Target, the plasmid stabilization system protein ParE from Flavobacterium: MRKLVLTTLARENLKDVFEFIEAEFGVNSRVKFANKVSKSLNLIVKNPELFPKSELNIRIHKCVITKQSTLYYTYTIKEIKVLSVFDTRQNPSKIKKFI

Starting nanobody (VHH): DVQLVESGGGLVQPGGSLRLSCAASGRTFSSYSYGWFRQAPGKEREFVVAINSYGLIIDAVSLEGRFTISRDNAKNTVYLQINSLRPEDTAVYYCASSRSDPFFKVGDEGEWDYWGQGTLVTVSS

Backbone model:
């Protein structure tokens, strides 16, 4: 079974999105979002080829979590590596960190 | 330091359910990640499920949702609900916690800072 690893950037991205959602829409909305992220990650671990490849790099896969949130990952035989998470509701200047 | 004490293990019949508890003490509970591991007789310890402070849950795919983690920050307690118990679920179940970012390698034991002593679950007719 592949290990799931989040890069430092991906962990910061998720933290920021969780905190934004909780502040703007409350704890209930943050919990619902966490469940969607959880489901997406578990699907990726089960079948890393399930989601399409990114336009930017054919080795990077793109998983749409919600209309606003997209997760980017790569994988090897041994691990799934989550590279970044992008959310359109956040400051546009953060887009450069996701790419 | 964090101390973790598991409880709720015991003998159950196949198809039954069991809820394990992990009481945490000594440190702020709410910012830590918690996970459950298990070790069956003669096997290596394996990852079951983990939860972080934001409610993100990662579970072992092979367990197909029969294992549900939850946390109660007011009680400093983590739970593992085990449903549809099978004989192969017989194991010592360990609670673990991590001080750091909960999105690390959740299946890697080296990423977990604190461990309980374990509680035995036996599934037999």
């Amino acid at each position: 079974m592949r290990k799931l690893v989040l890069t430092t950037l991906a962990r910061e991205n998720l933290k920021d999105v969780f905190e934004f959602i909780e502040a703007e829409f409350g704890v209930n909305s943050r919990v619902k979002f966490a469940n969607k992220v959880s489901k997406s990650l578990n699907l990726i671990v089960k079948n890393p080829e399930l989601f399409p490849k990114s336009e930017l790099n054919i080795r990077i896969h793109k998983c749409v979590i919600t209309k606003q949130s997209t997760l980017y990952y790569t994988y090897t035989i041994k691990e799934i590596k989550v590279l970044s998470v992008f959310d359109t509701r956040q400051n546009p200047s953060k887009i450069k960190k996701f790419i | 330091d964090v101390q973790l004490v598991e409880s709720g293990g015991g003998l159950v019949q196949p198809g039954g359910s069991l809820r394990l508890s992990c009481a945490a003490s000594g440190r702020t509970f709410s910012s830590y990640s918690y996970g459950w591991f298990r070790q069956a007789p003669g096997k290596e310890r394996e990852f079951v499920v983990a939860i972080n402070s934001y409610g993100l849950i990662i579970d072992a795919v092979s367990l197909e949702g029969r294992f549900t983690i939850s946390r109660d920050n007011a009680k400093n307690t983590v739970y593992l609900q085990i449903n549809s118990l099978r004989p192969e679920d017989t194991a010592v179940y360990y609670c673990a916690s991590s001080r750091s970012d909960p999105f690390f390698k959740v299946g890697d034991e080296g990423e977990w800072d604190y461990w309980g002593q374990g509680t035995l679950v036996t599934v037999s007719s």

The site spanned a helical face of ParE and an adjoining strand. In the nanobody's CDR2, Y54 lay against target K15, F18, E19 and R30, while L56 and I58 covered a largely hydrophobic patch around target L41. Framework V61 met target V45 and K46, and CDR3 reached target V5, R11 and L14. Numbering is sequential along each chain and follows no antibody scheme. All structures, and all gains, losses and neutral outcomes, were computed rather than measured.

## Candidate 1: D101W

CDR3 residue D101, which only grazed target R11, became tryptophan. The swap was predicted to diminish binding sharply relative to the starting design. No reliable pose emerged; a bulky ring may have fitted poorly where a small acid had sat beside arginine.

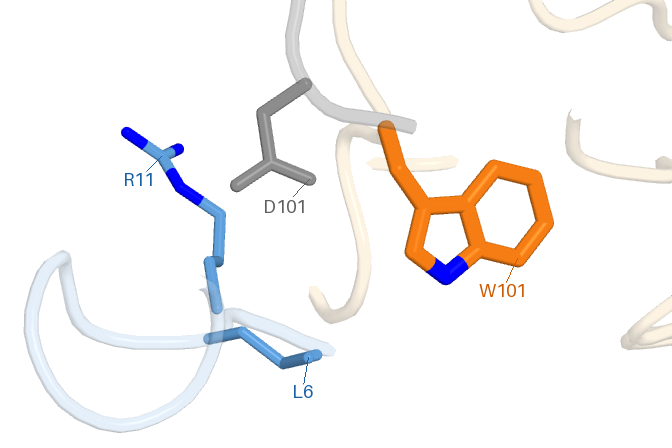
D101W laid onto the earlier pose near target L6 and R11, with the old side chain gray, the new one orange and target residues blue. In every panel, a dashed line is a polar contact in that particular model; the discussion ignores those that don't recur across predictions.

## Candidate 2: G55E

Glutamate replaced G55 in CDR2, which lightly touched target R30, A34 and S38. The result was a predicted gain, and the swap was kept. E55 added only a glancing contact with target V31, though its negative charge may have suited the nearby R30.

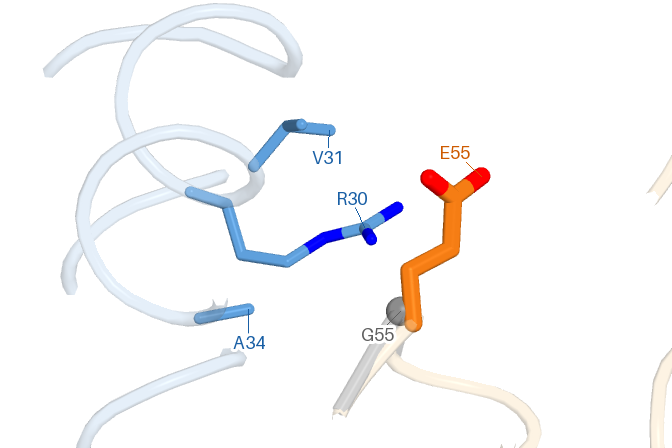
G55E beside target R30, V31 and A34.

## Candidate 3: Y54F

Y54 rested on target K15 and F18 and hydrogen-bonded to E19 and, through its backbone, R30. With phenylalanine there, the nanobody was expected to be a much weaker binder. It could not be placed with confidence. Only a hydroxyl had been removed, suggesting that the bond to E19 mattered.

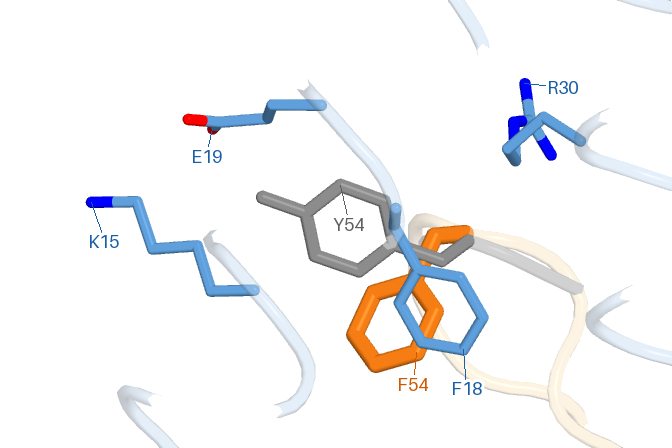
Y54F laid onto the earlier pose, with target K15, F18, E19 and R30.

## Candidate 4: I57R/K105R

Arginines replaced I57 in CDR2, whose backbone bonded to target S38, and K105 in CDR3, then without a steady contact. The pair was predicted to boost binding and was carried forward. R57 kept the backbone bond and added a hydrogen bond to target N35, while R105 packed against target V5 and D101 against target R11. Either swap could have been responsible.

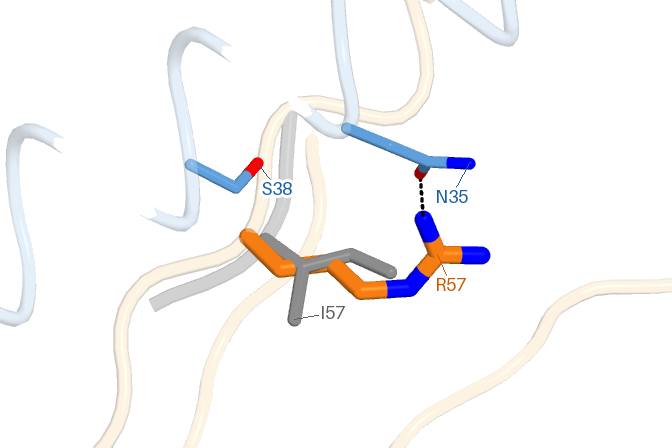
I57R with target N35 and S38.

## Candidate 5: L56D/F104I

L56, lying against target V37, S38 and L41, became aspartate, and CDR3's F104, against target L6, became isoleucine. A large predicted loss followed, with no dependable pose. Burying a charge in a hydrophobic patch was a plausible cause, although this candidate did not separate the swaps.

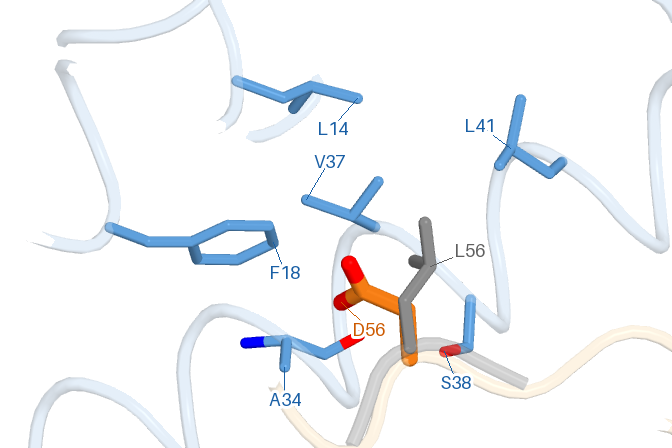
L56D laid onto the earlier pose, amid target L14, F18, A34, V37, S38 and L41.

## Candidate 6: F104G

Glycine removed the F104 ring that had rested on target L6. This candidate was expected to be a stronger binder and became the best design so far. G104 only brushed the target, but neighboring F103 formed a backbone-to-backbone hydrogen bond with L6. L56 also gained target F18, and V61 gained target M1. A smaller, more flexible residue probably let the loop settle against the strand.

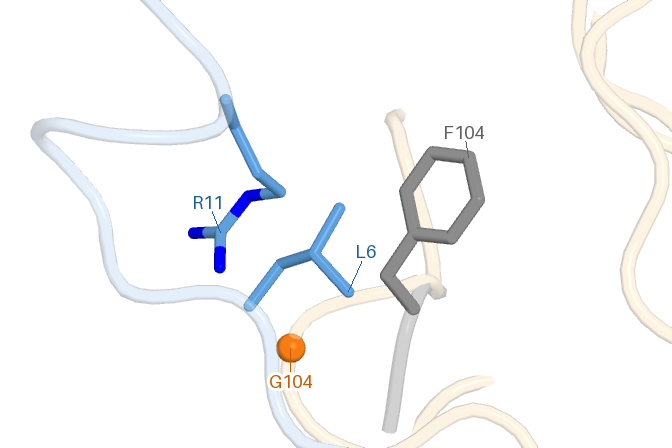
F104G near target L6 and R11, with the old binder laid onto the new pose.

## Candidate 7: L56D

Aspartate was now tried alone at L56, which contacted target F18, V37, S38 and L41. It was predicted to diminish binding greatly. The nanobody adopted a different pose, with D56 against target T7 and T8 and hydrogen-bonded to T8 and L9. The original patch apparently could not accommodate a carboxylate.

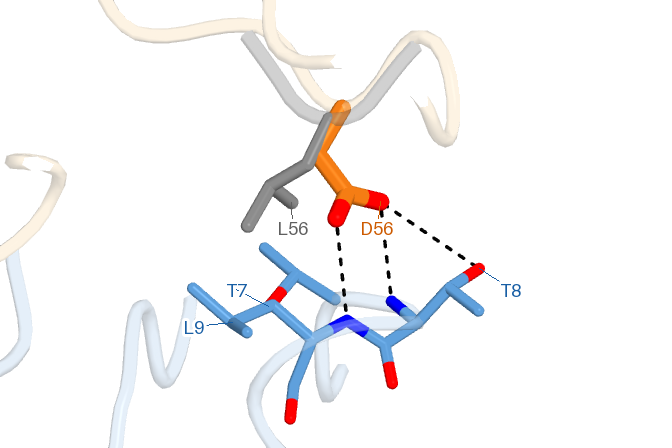
L56D near target T7, T8 and L9, with the old binder laid onto the new pose.

## Candidate 8: Y54S

Serine replaced Y54, which lay against target K15, F18, E19 and R30 and bonded to the last two. The predicted loss was large. S54 held no steady contact, presumably being too short, and new packing between V61 and target N42 did not compensate.

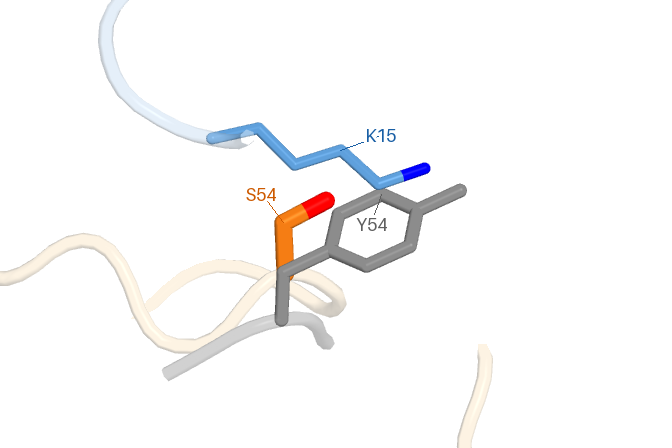
Y54S near target K15, with the old binder laid onto the new pose.

## Candidate 9: S100K

S100, a CDR3 residue with no stable target contact, became lysine. A predicted gain made this the best design so far. K100 likewise found no steady partner, but G104 gained a backbone-to-backbone bond with target L6. The benefit may have been indirect, through the shape of the loop.

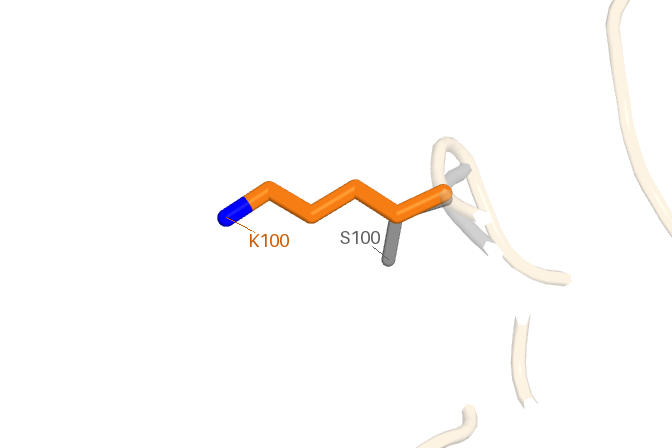
S100K, with no target residue close enough to be drawn.

## Candidate 10: R57G/D108V

These swaps replaced R57, bonded to target N35 and S38, and CDR3's D108, salt-bridged to target K3. A much weaker binder was expected. G57 retained the backbone bond to S38, but the N35 bond and salt bridge vanished, as did the backbone bonds from G104 and V106 to target L6 and L4. CDR3 seemed to have loosened from the strand, though neither swap could be blamed alone.

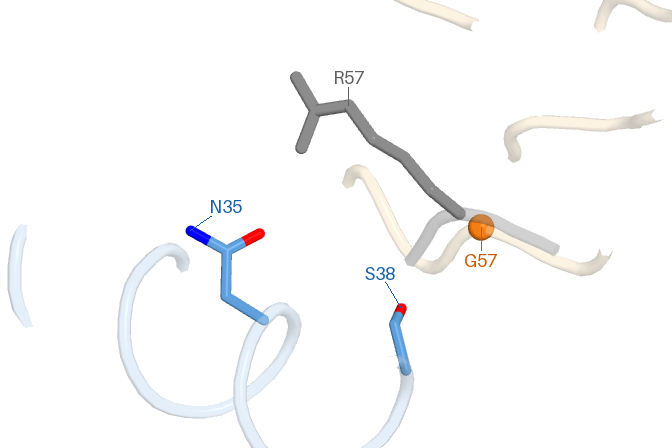
R57G with target N35 and S38.

## Candidate 11: S53Y

Tyrosine replaced S53 in CDR2, which just reached target R30. The swap was predicted to diminish binding. Y53 touched R30 just as lightly, so the contacts did not explain the loss.

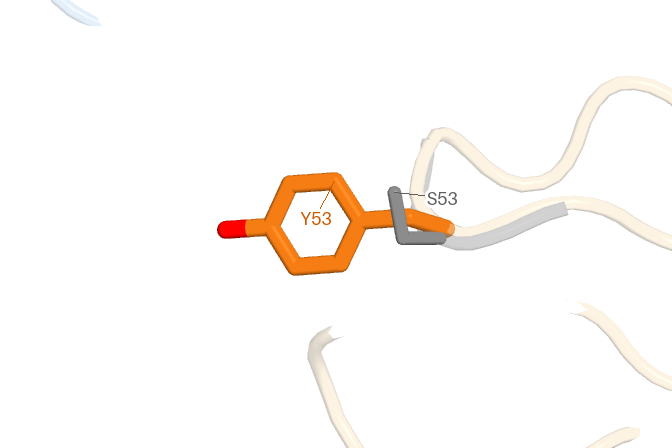
S53Y, with no target residue near enough to be shown.

## Candidate 12: Y54F/F103I

Y54, hydrogen-bonded to target E19, became phenylalanine, while F103, backbone-bonded to target L6, became isoleucine. Together they produced a large predicted loss. In a shifted pose, F54 kept target K15, F18 and R30 but lost E19, and I103 merely grazed target L4. CDR3's backbone bonds to L4 and L6 also disappeared. The missing hydroxyl and the branched isoleucine may both have contributed.

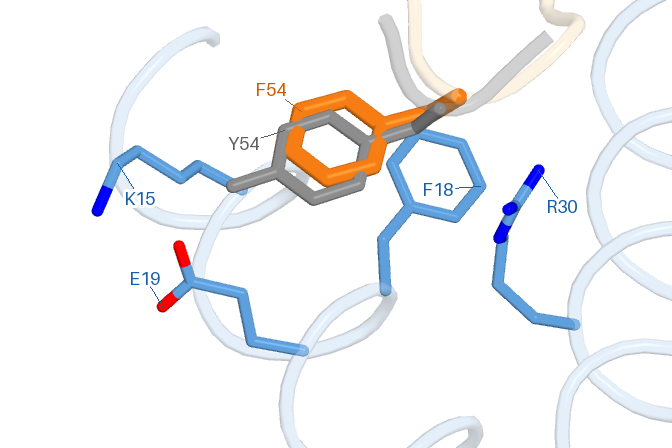
Y54F with target K15, F18, E19 and R30.

## Candidate 13: E55W

E55, in light contact with target R30, V31, A34 and N35, became tryptophan. Predicted binding was essentially unchanged, and glutamate stayed. W55 packed against V31, perhaps trading a favorable charge for a comparable hydrophobic contact.

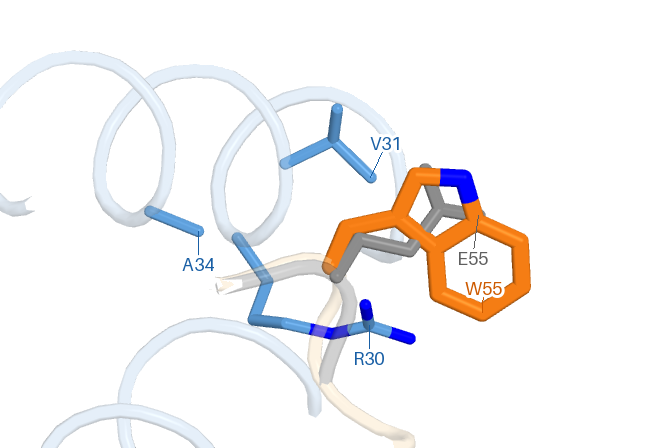
E55W beside target R30, V31 and A34.

## Candidate 14: L56R/D108V

Arginine replaced L56, which sat against target F18, V37 and S38, and valine replaced D108, the partner of target K3. The pair was predicted to diminish binding severely, and no trustworthy pose was found. A buried charge and a lost salt bridge were both plausible causes.

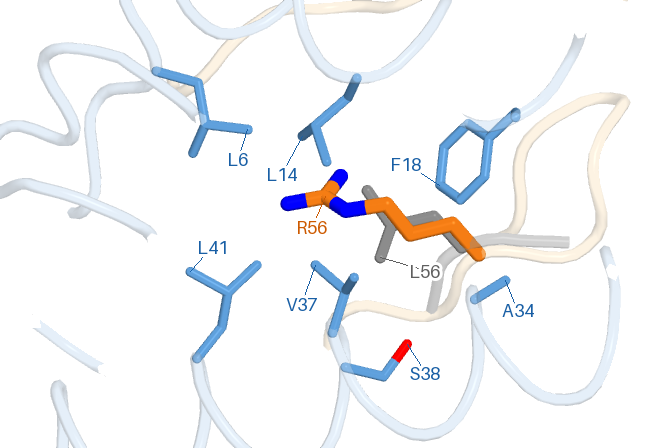
L56R laid onto the earlier pose, among target residues including F18, V37, S38 and L41.

## Candidate 15: Y54L

Leucine took the place of Y54 among target K15, F18, E19 and R30. This candidate was expected to be a far weaker binder. The pose shifted, and L54 kept only K15 and F18. E55 gained a salt bridge to R30, but L56 lost target S38 and V61 lost target M1 and V45. Hydrophobicity alone seemed insufficient at position 54.

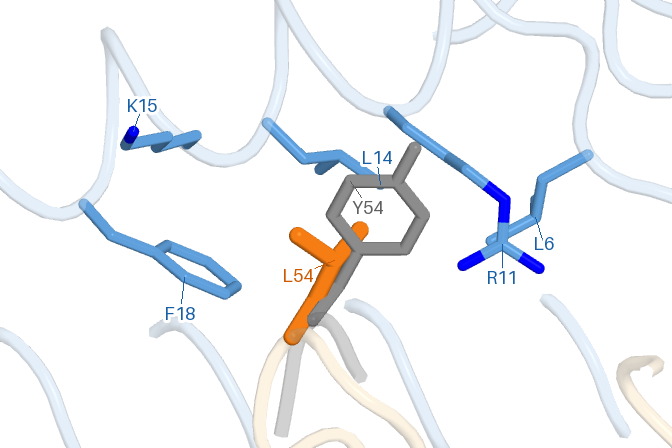
Y54L near target L6, R11, L14, K15 and F18, with the old binder laid onto the new pose.

## Candidate 16: L56F/G107R

L56, against target F18, V37 and S38, became phenylalanine, and CDR3's G107, which skimmed target K3, became arginine. The outcome was a large predicted loss without a reliable pose. The ring may have crowded the patch, or the arginine may have been repelled by K3.

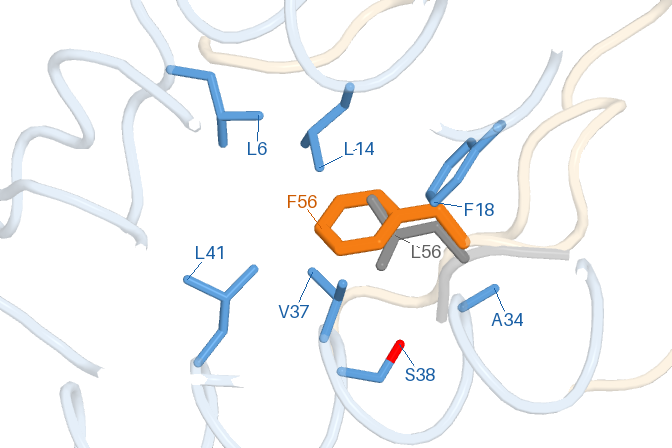
L56F among target residues including F18, V37, S38 and L41.

## Candidate 17: F103R

Arginine replaced F103, whose backbone paired with that of target L6. This was predicted to diminish binding substantially. R103 only brushed target L6 and R11, while G104 lost its bond to L6, D101 its contact with R11, and I58 its contact with target L41. A positive charge near R11 may have displaced the loop.

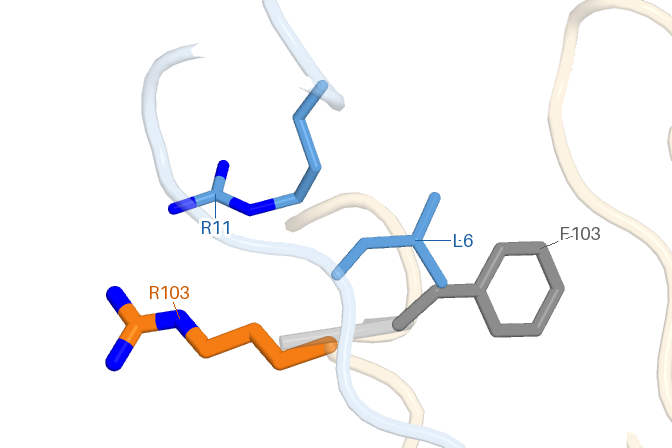
F103R with target L6 and R11.

## Candidate 18: D101N/D108P

Two CDR3 acids were swapped: D101, which lay against target R11, and D108, which paired with target K3. The nanobody was expected to be a much weaker binder. Its pose changed, with N101 hydrogen-bonding to target N42 and P108 making no steady contact. Losing either charge, or constraining the backbone with proline, could have been responsible.

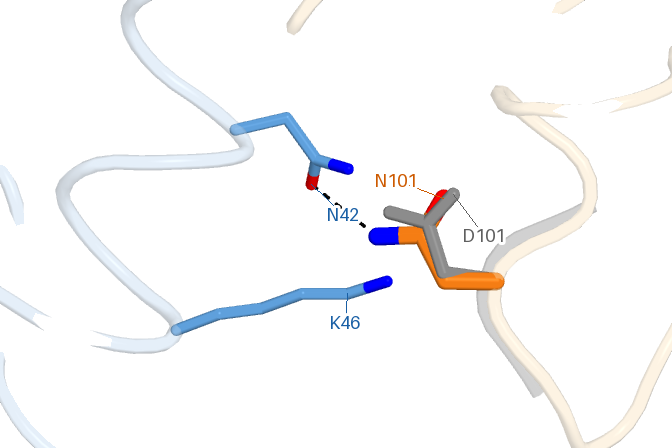
D101N near target N42 and K46, with the old binder laid onto the new pose.

## The resulting design

The best design overall was candidate 9, which carried G55E/I57R/S100K/F104G/K105R and was expected to be a far stronger binder than the starting nanobody. Its interface was modelled with confidence.

Final sequence: DVQLVESGGGLVQPGGSLRLSCAASGRTFSSYSYGWFRQAPGKEREFVVAINSYELRIDAVSLEGRFTISRDNAKNTVYLQINSLRPEDTAVYYCASSRKDPFGRVGDEGEWDYWGQGTLVTVSS

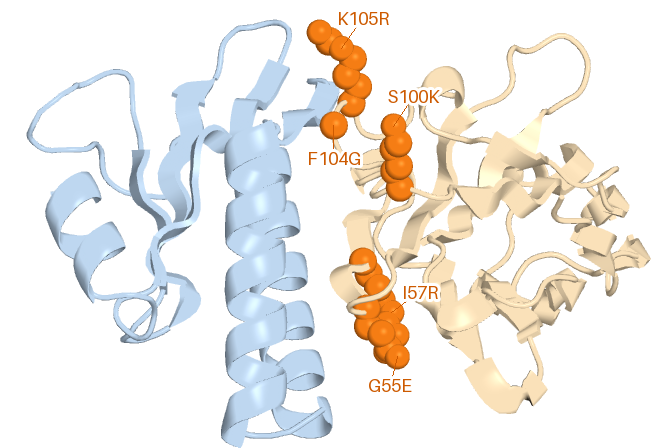
The final complex, with the target pale blue, the binder pale orange and side chains that differ from the start as orange spheres.

On ParE's helices, the predictions favored tyrosine at binder position 54, offering both a ring for target K15 and F18 and a hydroxyl for E19. At 56 they favored leucine, a medium-sized hydrophobe against target F18 and V37. Binder I58 and V61 extended the packing, although neither was varied. R57 reached target N35, but its benefit was seen only alongside K105R. Position 55 accepted either glutamate or tryptophan.

Along the strand, the predictions favored a CDR3 that paired the backbones of F103, G104 and V106 with target L6 and L4, apparently helped by glycine at 104 and, indirectly, lysine at 100. Aspartates at 101 and 108 complemented target R11 and K3.

The predictions argued against replacing Y54 and against aspartate at 56, tyrosine at 53, tryptophan at 101 or arginine at 103. Larger residues at 56 and removal of the acid at 108 also accompanied large predicted losses, though only in paired swaps.